# Fitting a minibinder to a DUF3108 protein

One leucine, set on a loop of our target, draws contacts from two binder helices at once. The target is a DUF3108 domain-containing protein from Myxococcota, and the binder is a 67-residue minibinder with three helices and an acidic tail. Every structure and binding outcome here is a computed prediction, with no assay behind it.

Here is the target: MTSQQPAPTAATAEPADTLGLHPGETMAFEVHISGVLAGEAQLAVGQPGELEGRQVIVVKSRAATAGAAALIKQISDEATSVIDVGTGRPISLESLIVNSGKRTTASAKFAGGIAEVTYQRPTDAQPRTQKINFGNVVVNDAHTAMAQLRGWKATRGATRTVFVIGGRRLWRIDVTYAGEQTIGGTLGNRRAIMFEGKSYRAKPNMTIESNKPARTFTVWLSDDADRVPLKVTASTELGEITMDLTDYAR

And here is the starting binder: SKIPIVIAIYAVAIIYLLDGGGENAEKLIRLASRIMASGSVTDEEMRELRRLLEAVEEDYDNDDDDD

Co-folded model of the target and the binder:
């Protein structure tokens, strides 16, 4: 087998997903619960750098209670990812939740098909460690999960399942490319790509916690090369949370 | 008026519900919603809201003890 006709194979190669992150971009969001301002969030993407011979990029986000919710509860969640630029996968994740002065910390290191998660809740006398063996399954943090969605080369009806470590919890997320529409917002009307998702609490063995409810959500990304997150909603029969982009800079 | 406090409790309860909350979060949200719709809150209702909020927070703090 010595044929030198690789061109049809090379010509049929599909473009890989993009990284879904733009160095230097920043985003700000408002969070409303059933139409009432209840929180704020920000996300910042750093410049590429090097860590132990790997090209990396740092992404940092913060979410906090604001408006009406802050009257009785001061909750903030900060998360910092170190992401491998070549694979788009997390190397490490550090997160801190502060709830009325009570701290929950979590860190995860991703290597060798294993995520090693160390966390400490306010009630823990010492940190707890667990391992999540994901083998060849792709496991993300929240930053890389959104980046995967932004970089996903998909057509309407395509589906993808991702696993996400958020704080001290593991989630399974099933996402469908649902279509395109124009949406309004503080930044004007924008054409958007709409994704519908279902999220499930998952155990470290990657199975769903069946005693926890599934949640549905919708994500709108700008329908342009930047794929900027414009809006996220999660609805239940008891209420709705929305996160709306209020500022974007690159 | 204490209605702004009820709205704040409702908002916090929705956050807990979406983060895997259970029966206590649902009860809290339903009570808060009923009060918001009526436009007034009694002292008894406020005590129950606060009791439920504490129960929701305790449920959240203990959630990781199961496999």
């Amino acid at each position: 087998m010595t044929s030198q006709q690789p061109a049809p194979t090379a010509a049929t190669a599909e473009p890989a997903d993009t990284l879904g992150l733009h160095p230097g971009e920043t985003m700000a969001f408002e969070v409303h619960i059933s139409g009432v301002l209840a929180g704020e969030a920000q996300l910042a993407v750093g410049q590429p750098g090097e860590l132990e011979g790997r090209q990396v990029i740092v992404v940092k986000s913060r979410a906090a209670t604001a408006g009406a919710a802050a009257l009785i509860k001061q909750i903030s969640d900060e998360a910092t990812s170190v992401i491998d630029v070549g694979t788009g996968r997390p190397i490490s994740l550090e997160s801190l939740i502060v709830n009325s002065g009570k701290r929950t910390t979590a860190s995860a290191k991703f290597a060798g098909g294993i995520a090693e998660v160390t966390y400490q809740r306010p009630t823990d006398a010492q940190p707890r460690t667990q391992k999540i063996n994901f083998g060849n399954v792709v496991v993300n943090d929240a930053h890389t999960a959104m980046a995967q969605l932004r970089g996903w080369k998909a057509t309407r009806g395509a589906t993808r399942t991702v696993f996400v470590i958020g704080g001290r919890r593991l989630w399974r997320i099933d996402v469908t490319y649902a279509g395109e529409q124009t949406i309004g917002g503080t930044l004007g009307n924008r054409r958007a790509i709409m994704f519908e998702g279902k999220s499930y609490r998952a155990k470290p063995n990657m199975t769903i916690e069946s005693n926890k409810p599934a949640r549905t959500f919708t994500v709108w990304l700008s329908d342009d090369a930047d794929r900027v997150p414009l809006k996220v909603t999660a609805s239940t029969e008891l209420g709705e949370i929305t996160m709306d982009l209020t500022d974007y800079a690159r | 008026s204490k209605i702004p406090i009820v709205i704040a409790i409702y908002a916090v309860a929705i956050i807990y519900l979406l983060d895997g909350g259970g029966e206590n979060a649902e009860k809290l949200i339903r009570l808060a919603s009923r009060i918001m719709a009526s436009g007034s809150v009694t002292d008894e209702e406020m005590r129950e809201l606060r009791r439920l909020l504490e129960a929701v927070e305790e449920d959240y703090d203990n959630d990781d003890d199961d496999d």

At the outset, binder helix 1 lies against the target's Ile33, Ile72 and Ile241. Helices 1 and 2 both meet that loop leucine, Leu238, while the tail pairs with basic target residues. Each round makes replacements in the working design, our best binder so far, and is compared with it.

## Round 1: Leu17Phe

For Leu17Phe, we compute tighter binding. Like the leucine, this helix 1 phenylalanine packs against the target's Arg215, Thr236 and Leu238, and its backbone hydrogen-bonds to Arg215. Next door, binder Leu18 gains a backbone hydrogen bond to Arg215 and loses contact with Ala234. The broader ring probably covers the same patch more fully. We keep it.

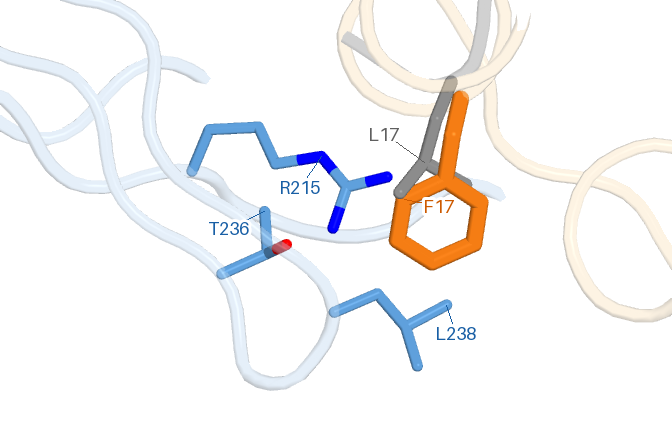
Leu17Phe beside target Arg215, Thr236 and Leu238, with the old side chain gray, the new one orange and target residues blue. In every panel, a dashed line is a polar contact in that particular model; the text goes by what most predictions agree on, which may be fewer bonds.

## Round 2: Arg30Gln and Asp63Asn

The predicted effect of Arg30Gln with Asp63Asn is strongly unfavorable. Beforehand, Arg30 in helix 2 rests on target Leu238, and Asp63 in the tail forms salt bridges with Arg169, Arg201 and Lys212. Afterward, the binder cannot be placed reliably. Removing a negative charge from that basic cluster is a plausible cause, but we cannot separate the two replacements. We keep neither.

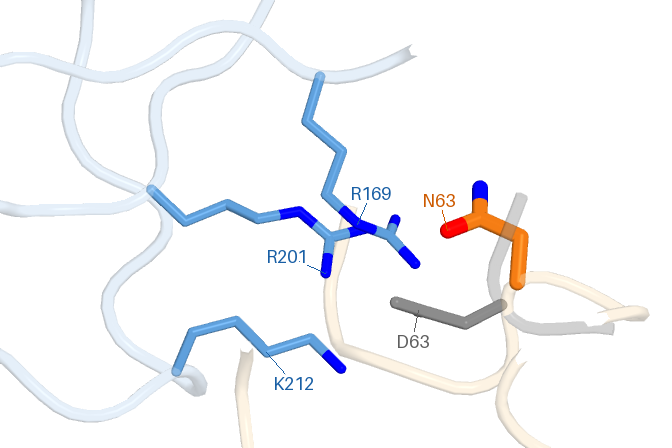
Asp63Asn, laid onto the earlier pose, with target Arg169, Arg201 and Lys212.

## Round 3: Ala8Gly

In the model, Ala8Gly makes the binder less sticky toward the target. The helix 1 alanine packs against target Ile72, whereas the glycine only grazes Ala142, with the binder in a different pose. Glycine removes a methyl group and tends to loosen helices, and either effect could matter. Alanine stays.

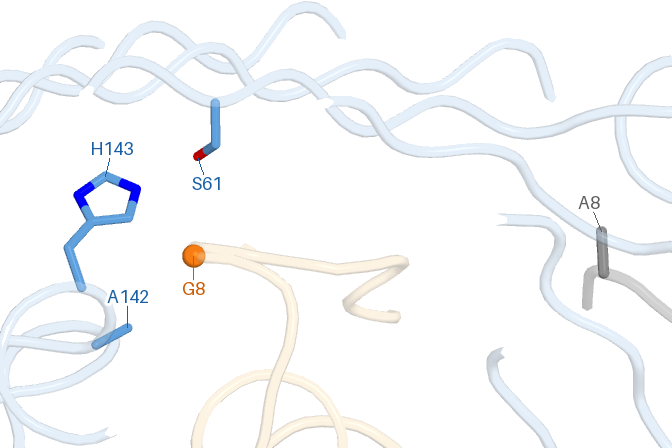
Ala8Gly, with the old binder laid onto the new pose, near target Ser61, Ala142 and His143.

## Round 4: Ile29Thr and Glu57Leu

With Ile29Thr and Glu57Leu in place, the target is predicted to be engaged less well. Position 29, in helix 2, moves from target Leu238 to Glu237. Position 57, in helix 3, trades its salt bridge with Lys73 for simple packing, though binder Glu54 picks up that bridge. The pose shifts, and binder Tyr10 and Ile14 lose their hold on Ser34 and Ile33, respectively. Either replacement could be responsible, and we drop both.

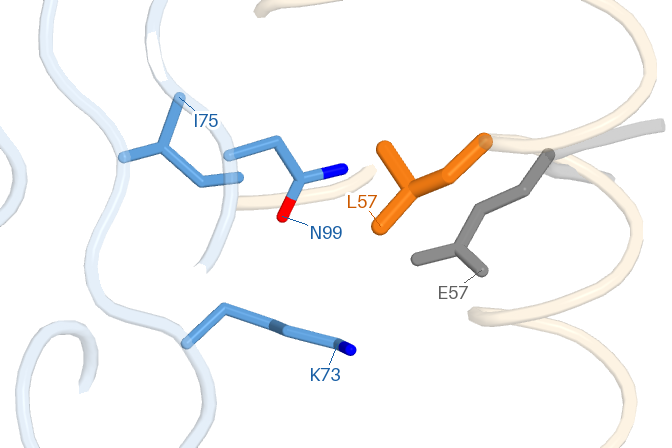
Glu57Leu with target Lys73, Ile75 and Asn99.

## Round 5: Ala11Gln and Leu18Tyr

Following Ala11Gln and Leu18Tyr, both in helix 1, the binder is expected to bind more strongly. Gln11 retains the alanine's contact with target Ile33, adds Ala38, and hydrogen-bonds to the backbone of Val36 and Leu37. Tyr18 retains the leucine's contacts, adds packing against Arg215 and Ala234, and hydrogen-bonds to the backbone of Thr216.

Both longer side chains seem to combine packing with polar ends that reach the target's strands, although binder Asp19 loses its salt bridge to Arg169. We carry the pair forward without knowing each one's share.

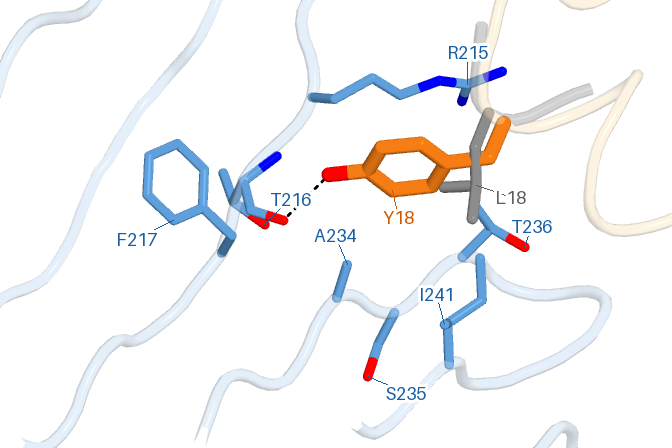
Leu18Tyr among target Arg215, Thr216, Phe217, Ala234, Ser235, Thr236 and Ile241.

## Round 6: Val12Leu

For Val12Leu, the calculation gives tighter binding. Both side chains pack against target Lys73 from helix 1, so the direct contacts explain little. Elsewhere, binder Ile7, Phe17 and Tyr18 gain packing, while Ala8 loses some and two hydrogen bonds disappear. Leucine favors helices more than valine does and reaches farther, which may seat this helix better. It joins the working design.

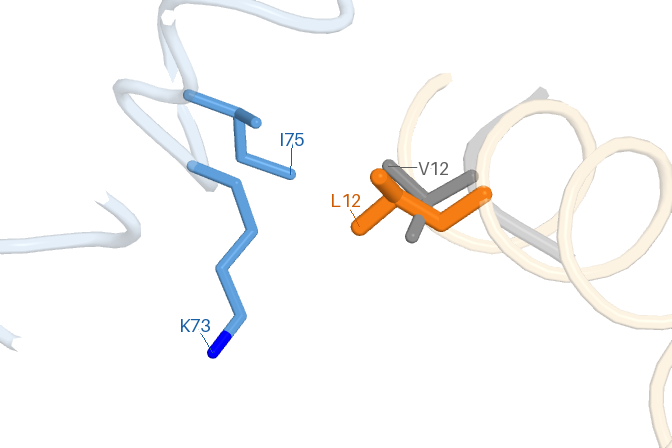
Val12Leu with target Lys73 and Ile75.

## Round 7: Pro4Ala

The predicted effect of Pro4Ala is essentially nil. Near the start of helix 1, either residue only brushes the target's Ala68 and Leu71, and binder Ile7 loses its contact with Ala68 at no evident cost. This position appears peripheral, and we retain proline.

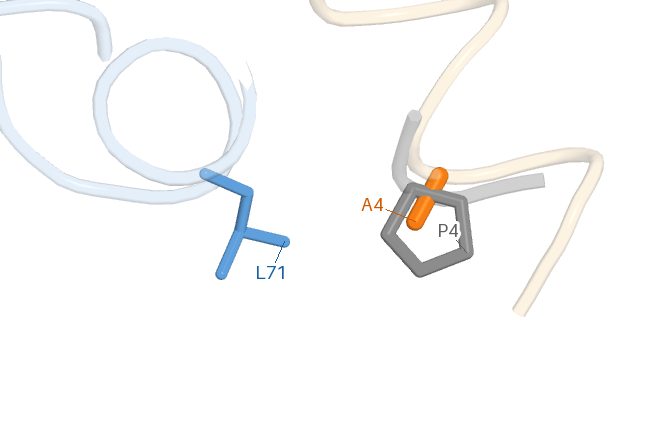
Pro4Ala near target Leu71.

## Round 8: Ile9Tyr and Gly20Ile

Together, Ile9Tyr and Gly20Ile make the modelled binder stickier toward the target. Both lie in helix 1. Ile9 has no consistent partner at this stage, whereas Tyr9 packs against target Ile72. Gly20 skims Lys212 and Pro213, and Ile20 skims only Pro213. Binder Gln11 also gains a hydrogen bond to the backbone of Ala69, while Tyr10 stops packing against Ser34. The gain could come from the new ring, a firmer helix without glycine, or both. We keep the pair.

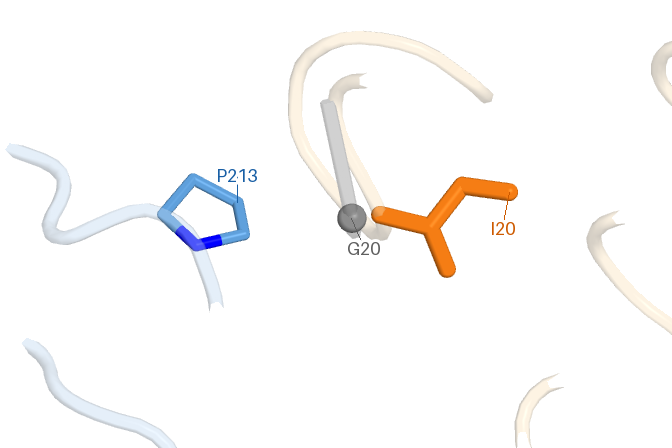
Gly20Ile near target Pro213.

## Round 9: Asn62Arg

With Asn62Arg in place, the target is engaged about as well as before, by prediction. Neither side chain makes a lasting contact from this spot in helix 3, which probably explains the tolerance. Binder Tyr10 regains packing against target Ser34 and Asp67 pairs with Arg168, but without clear benefit. Asparagine stays.

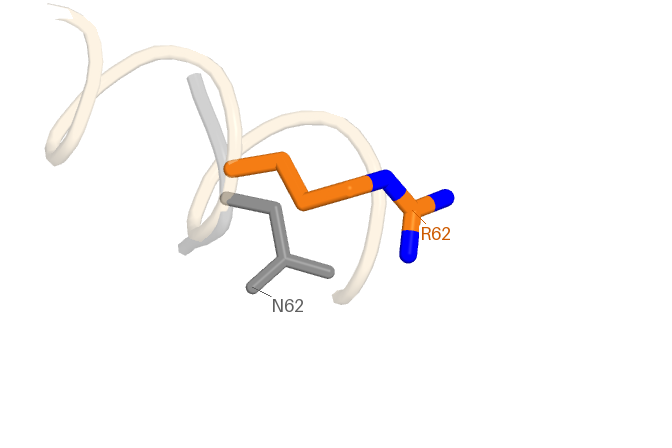
Asn62Arg, with no target residue close enough to draw.

## Round 10: Ile5Lys and Ala8Gly

Following Ile5Lys and Ala8Gly, predicted binding is far weaker. In the working design, Ile5 in helix 1 only grazes target Ile72, while Ala8 now nestles against Ala68, Ala69 and Ile72. The variant has no dependable pose. Gly8 is suspect from round 3, though a new charge near this nonpolar patch may contribute. Both are discarded.

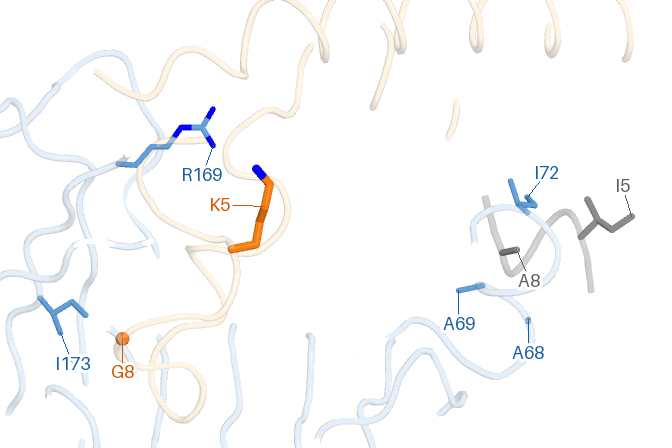
Ala8Gly and Ile5Lys, laid onto the earlier pose, with target Ala68, Ala69, Ile72, Arg169 and Ile173.

## Round 11: Ala8Gly and Ile15Ala

For Ala8Gly with Ile15Ala, we compute much weaker binding. The replacements trim two helix 1 side chains, one meeting the target helix around Ile72 and the other meeting Ile33 on a strand. No trustworthy pose emerges. Lost hydrophobic packing is a reasonable explanation, but Ile15Ala is never tested alone. We keep neither.

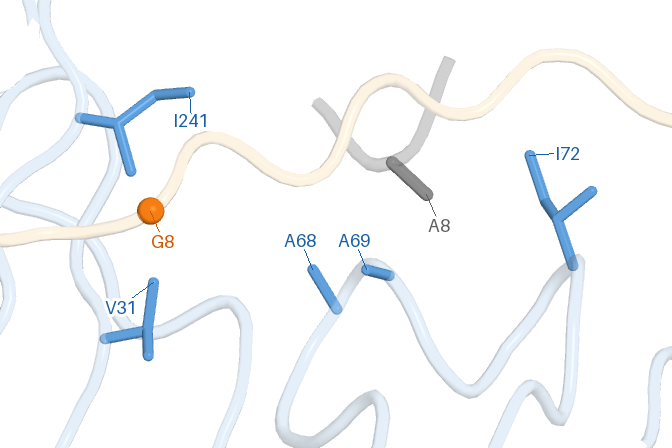
Ala8Gly, laid onto the earlier pose, with target Val31, Ala68, Ala69, Ile72 and Ile241.

## Round 12: Phe17Arg

The modelled effect of Phe17Arg is unfavorable. Arginine preserves the backbone hydrogen bond to target Arg215 and makes a salt bridge with Glu237, but gives up the ring's packing against Arg215, Thr236, Glu237 and Leu238. Contacts also rearrange at binder positions 7, 8 and 10. Apparently one charge pair cannot make up for that nonpolar cover, so phenylalanine stays.

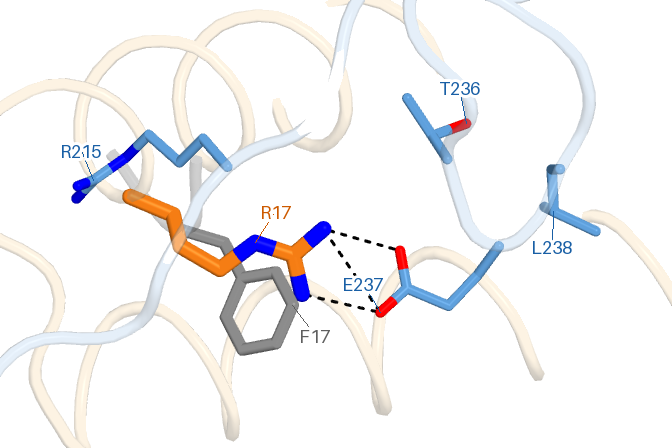
Phe17Arg with target Arg215, Thr236, Glu237 and Leu238.

## Round 13: Tyr60Lys

In the model, Tyr60Lys leaves the binder far less sticky. The helix 3 tyrosine makes only glancing contact with target Arg169, yet with lysine the binder finds no convincing placement. So small a contact does not explain so large a loss. Repulsion from the arginine or disruption of the binder's own fold might. We retain tyrosine.

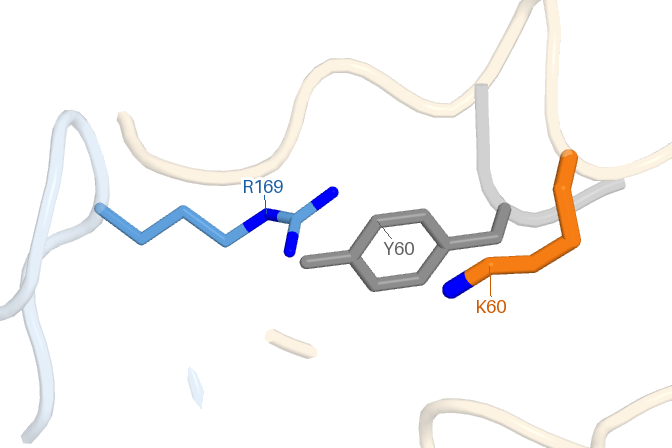
Tyr60Lys, laid onto the earlier pose, near target Arg169.

## Round 14: Phe17Ala

With Phe17Ala in place, the predicted engagement is worse than the working design's. Again the backbone hydrogen bond to target Arg215 survives and the ring's packing vanishes. Binder Tyr10 gains contacts, while Gln11 and Ile14 lose some. Taken with leucine and arginine, this suggests that position 17 rewards a large nonpolar surface. Phe17 remains.

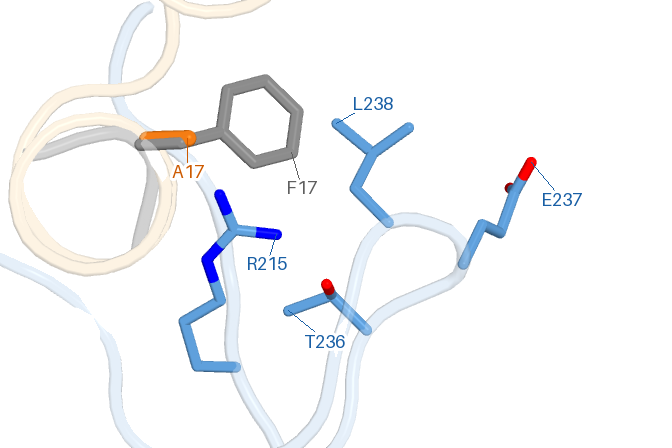
Phe17Ala with target Arg215, Thr236, Glu237 and Leu238.

## Round 15: Ala8Gly and Asp19Gln

Following Ala8Gly and Asp19Gln, the binder is expected to bind far more weakly. In the working design, Asp19 in helix 1 once again forms a salt bridge with target Arg169. Glutamine removes that charge as glycine removes the methyl beside Ile72, and no reliable pose results. Since every Gly8 variant has fared worse, we cannot single out the salt bridge. We drop both.

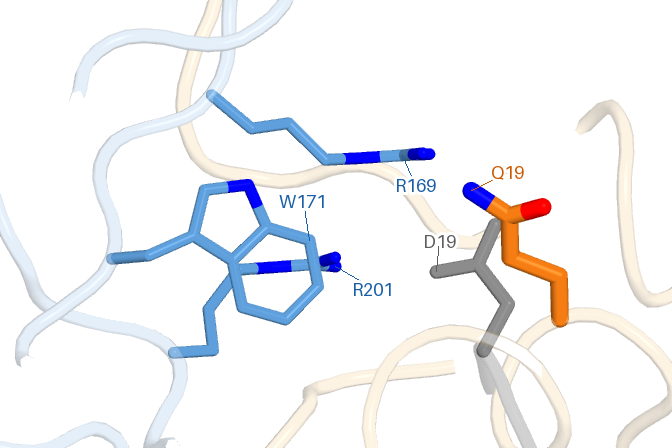
Asp19Gln, laid onto the earlier pose, with target Arg169, Trp171 and Arg201.

## Round 16: Tyr9Asp

For Tyr9Asp, the computed binding is much weaker. Tyrosine packs against target Ile72, whereas with aspartate the complex cannot be modelled with confidence. The earlier isoleucine is tolerated even without steady contact, so the trouble is probably a short, charged, helix-weakening residue in nonpolar surroundings. Tyrosine stays.

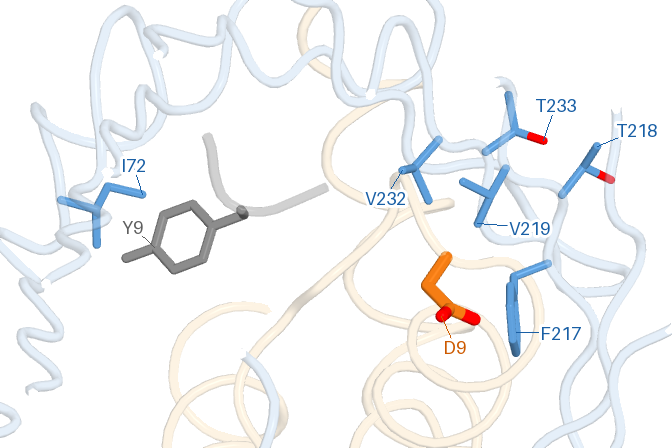
Tyr9Asp, laid onto the earlier pose, with target Ile72, Phe217, Thr218, Val219, Val232 and Thr233.

## The resulting design

Our best design comes from round 8 and carries Ile9Tyr, Ala11Gln, Val12Leu, Leu17Phe, Leu18Tyr and Gly20Ile, all in helix 1. It is predicted to bind far better than the starting binder, with a confidently modelled interface.

Its sequence is: SKIPIVIAYYQLAIIYFYDIGGENAEKLIRLASRIMASGSVTDEEMRELRRLLEAVEEDYDNDDDDD

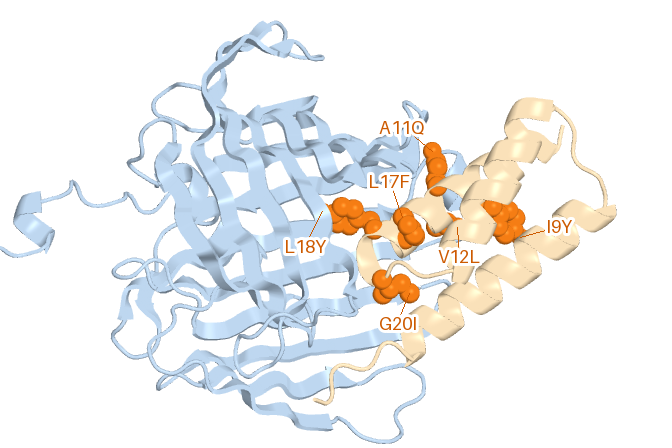
The final complex, with the target pale blue, the binder pale orange and side chains that differ from the start as orange spheres.

## What this target wants

The predictions favor a largely nonpolar helix spanning the target's helical patch and its strands. Binder Ala8, Tyr9 and Leu12 gather around target Ile72, while Tyr10, Ile14 and Ile15 cover Ile33. Position 17 does best with a large hydrophobic ring between Arg215 and Leu238, a leucine that helix 2 also meets through Glu26 and Ile29. Gln11, which hydrogen-bonds to the target's backbone, and Tyr18, which packs near Ala234 and Ile241, are favored as a pair.

The favored design also keeps binder Asp19, Glu57 and Asp63 opposite basic target residues, though none is tested alone. Positions 4 and 62 tolerate the replacements tried. What the predictions steer us away from is glycine at 8, aspartate at 9, a small or charged side chain at 17, and lysine in place of Tyr60.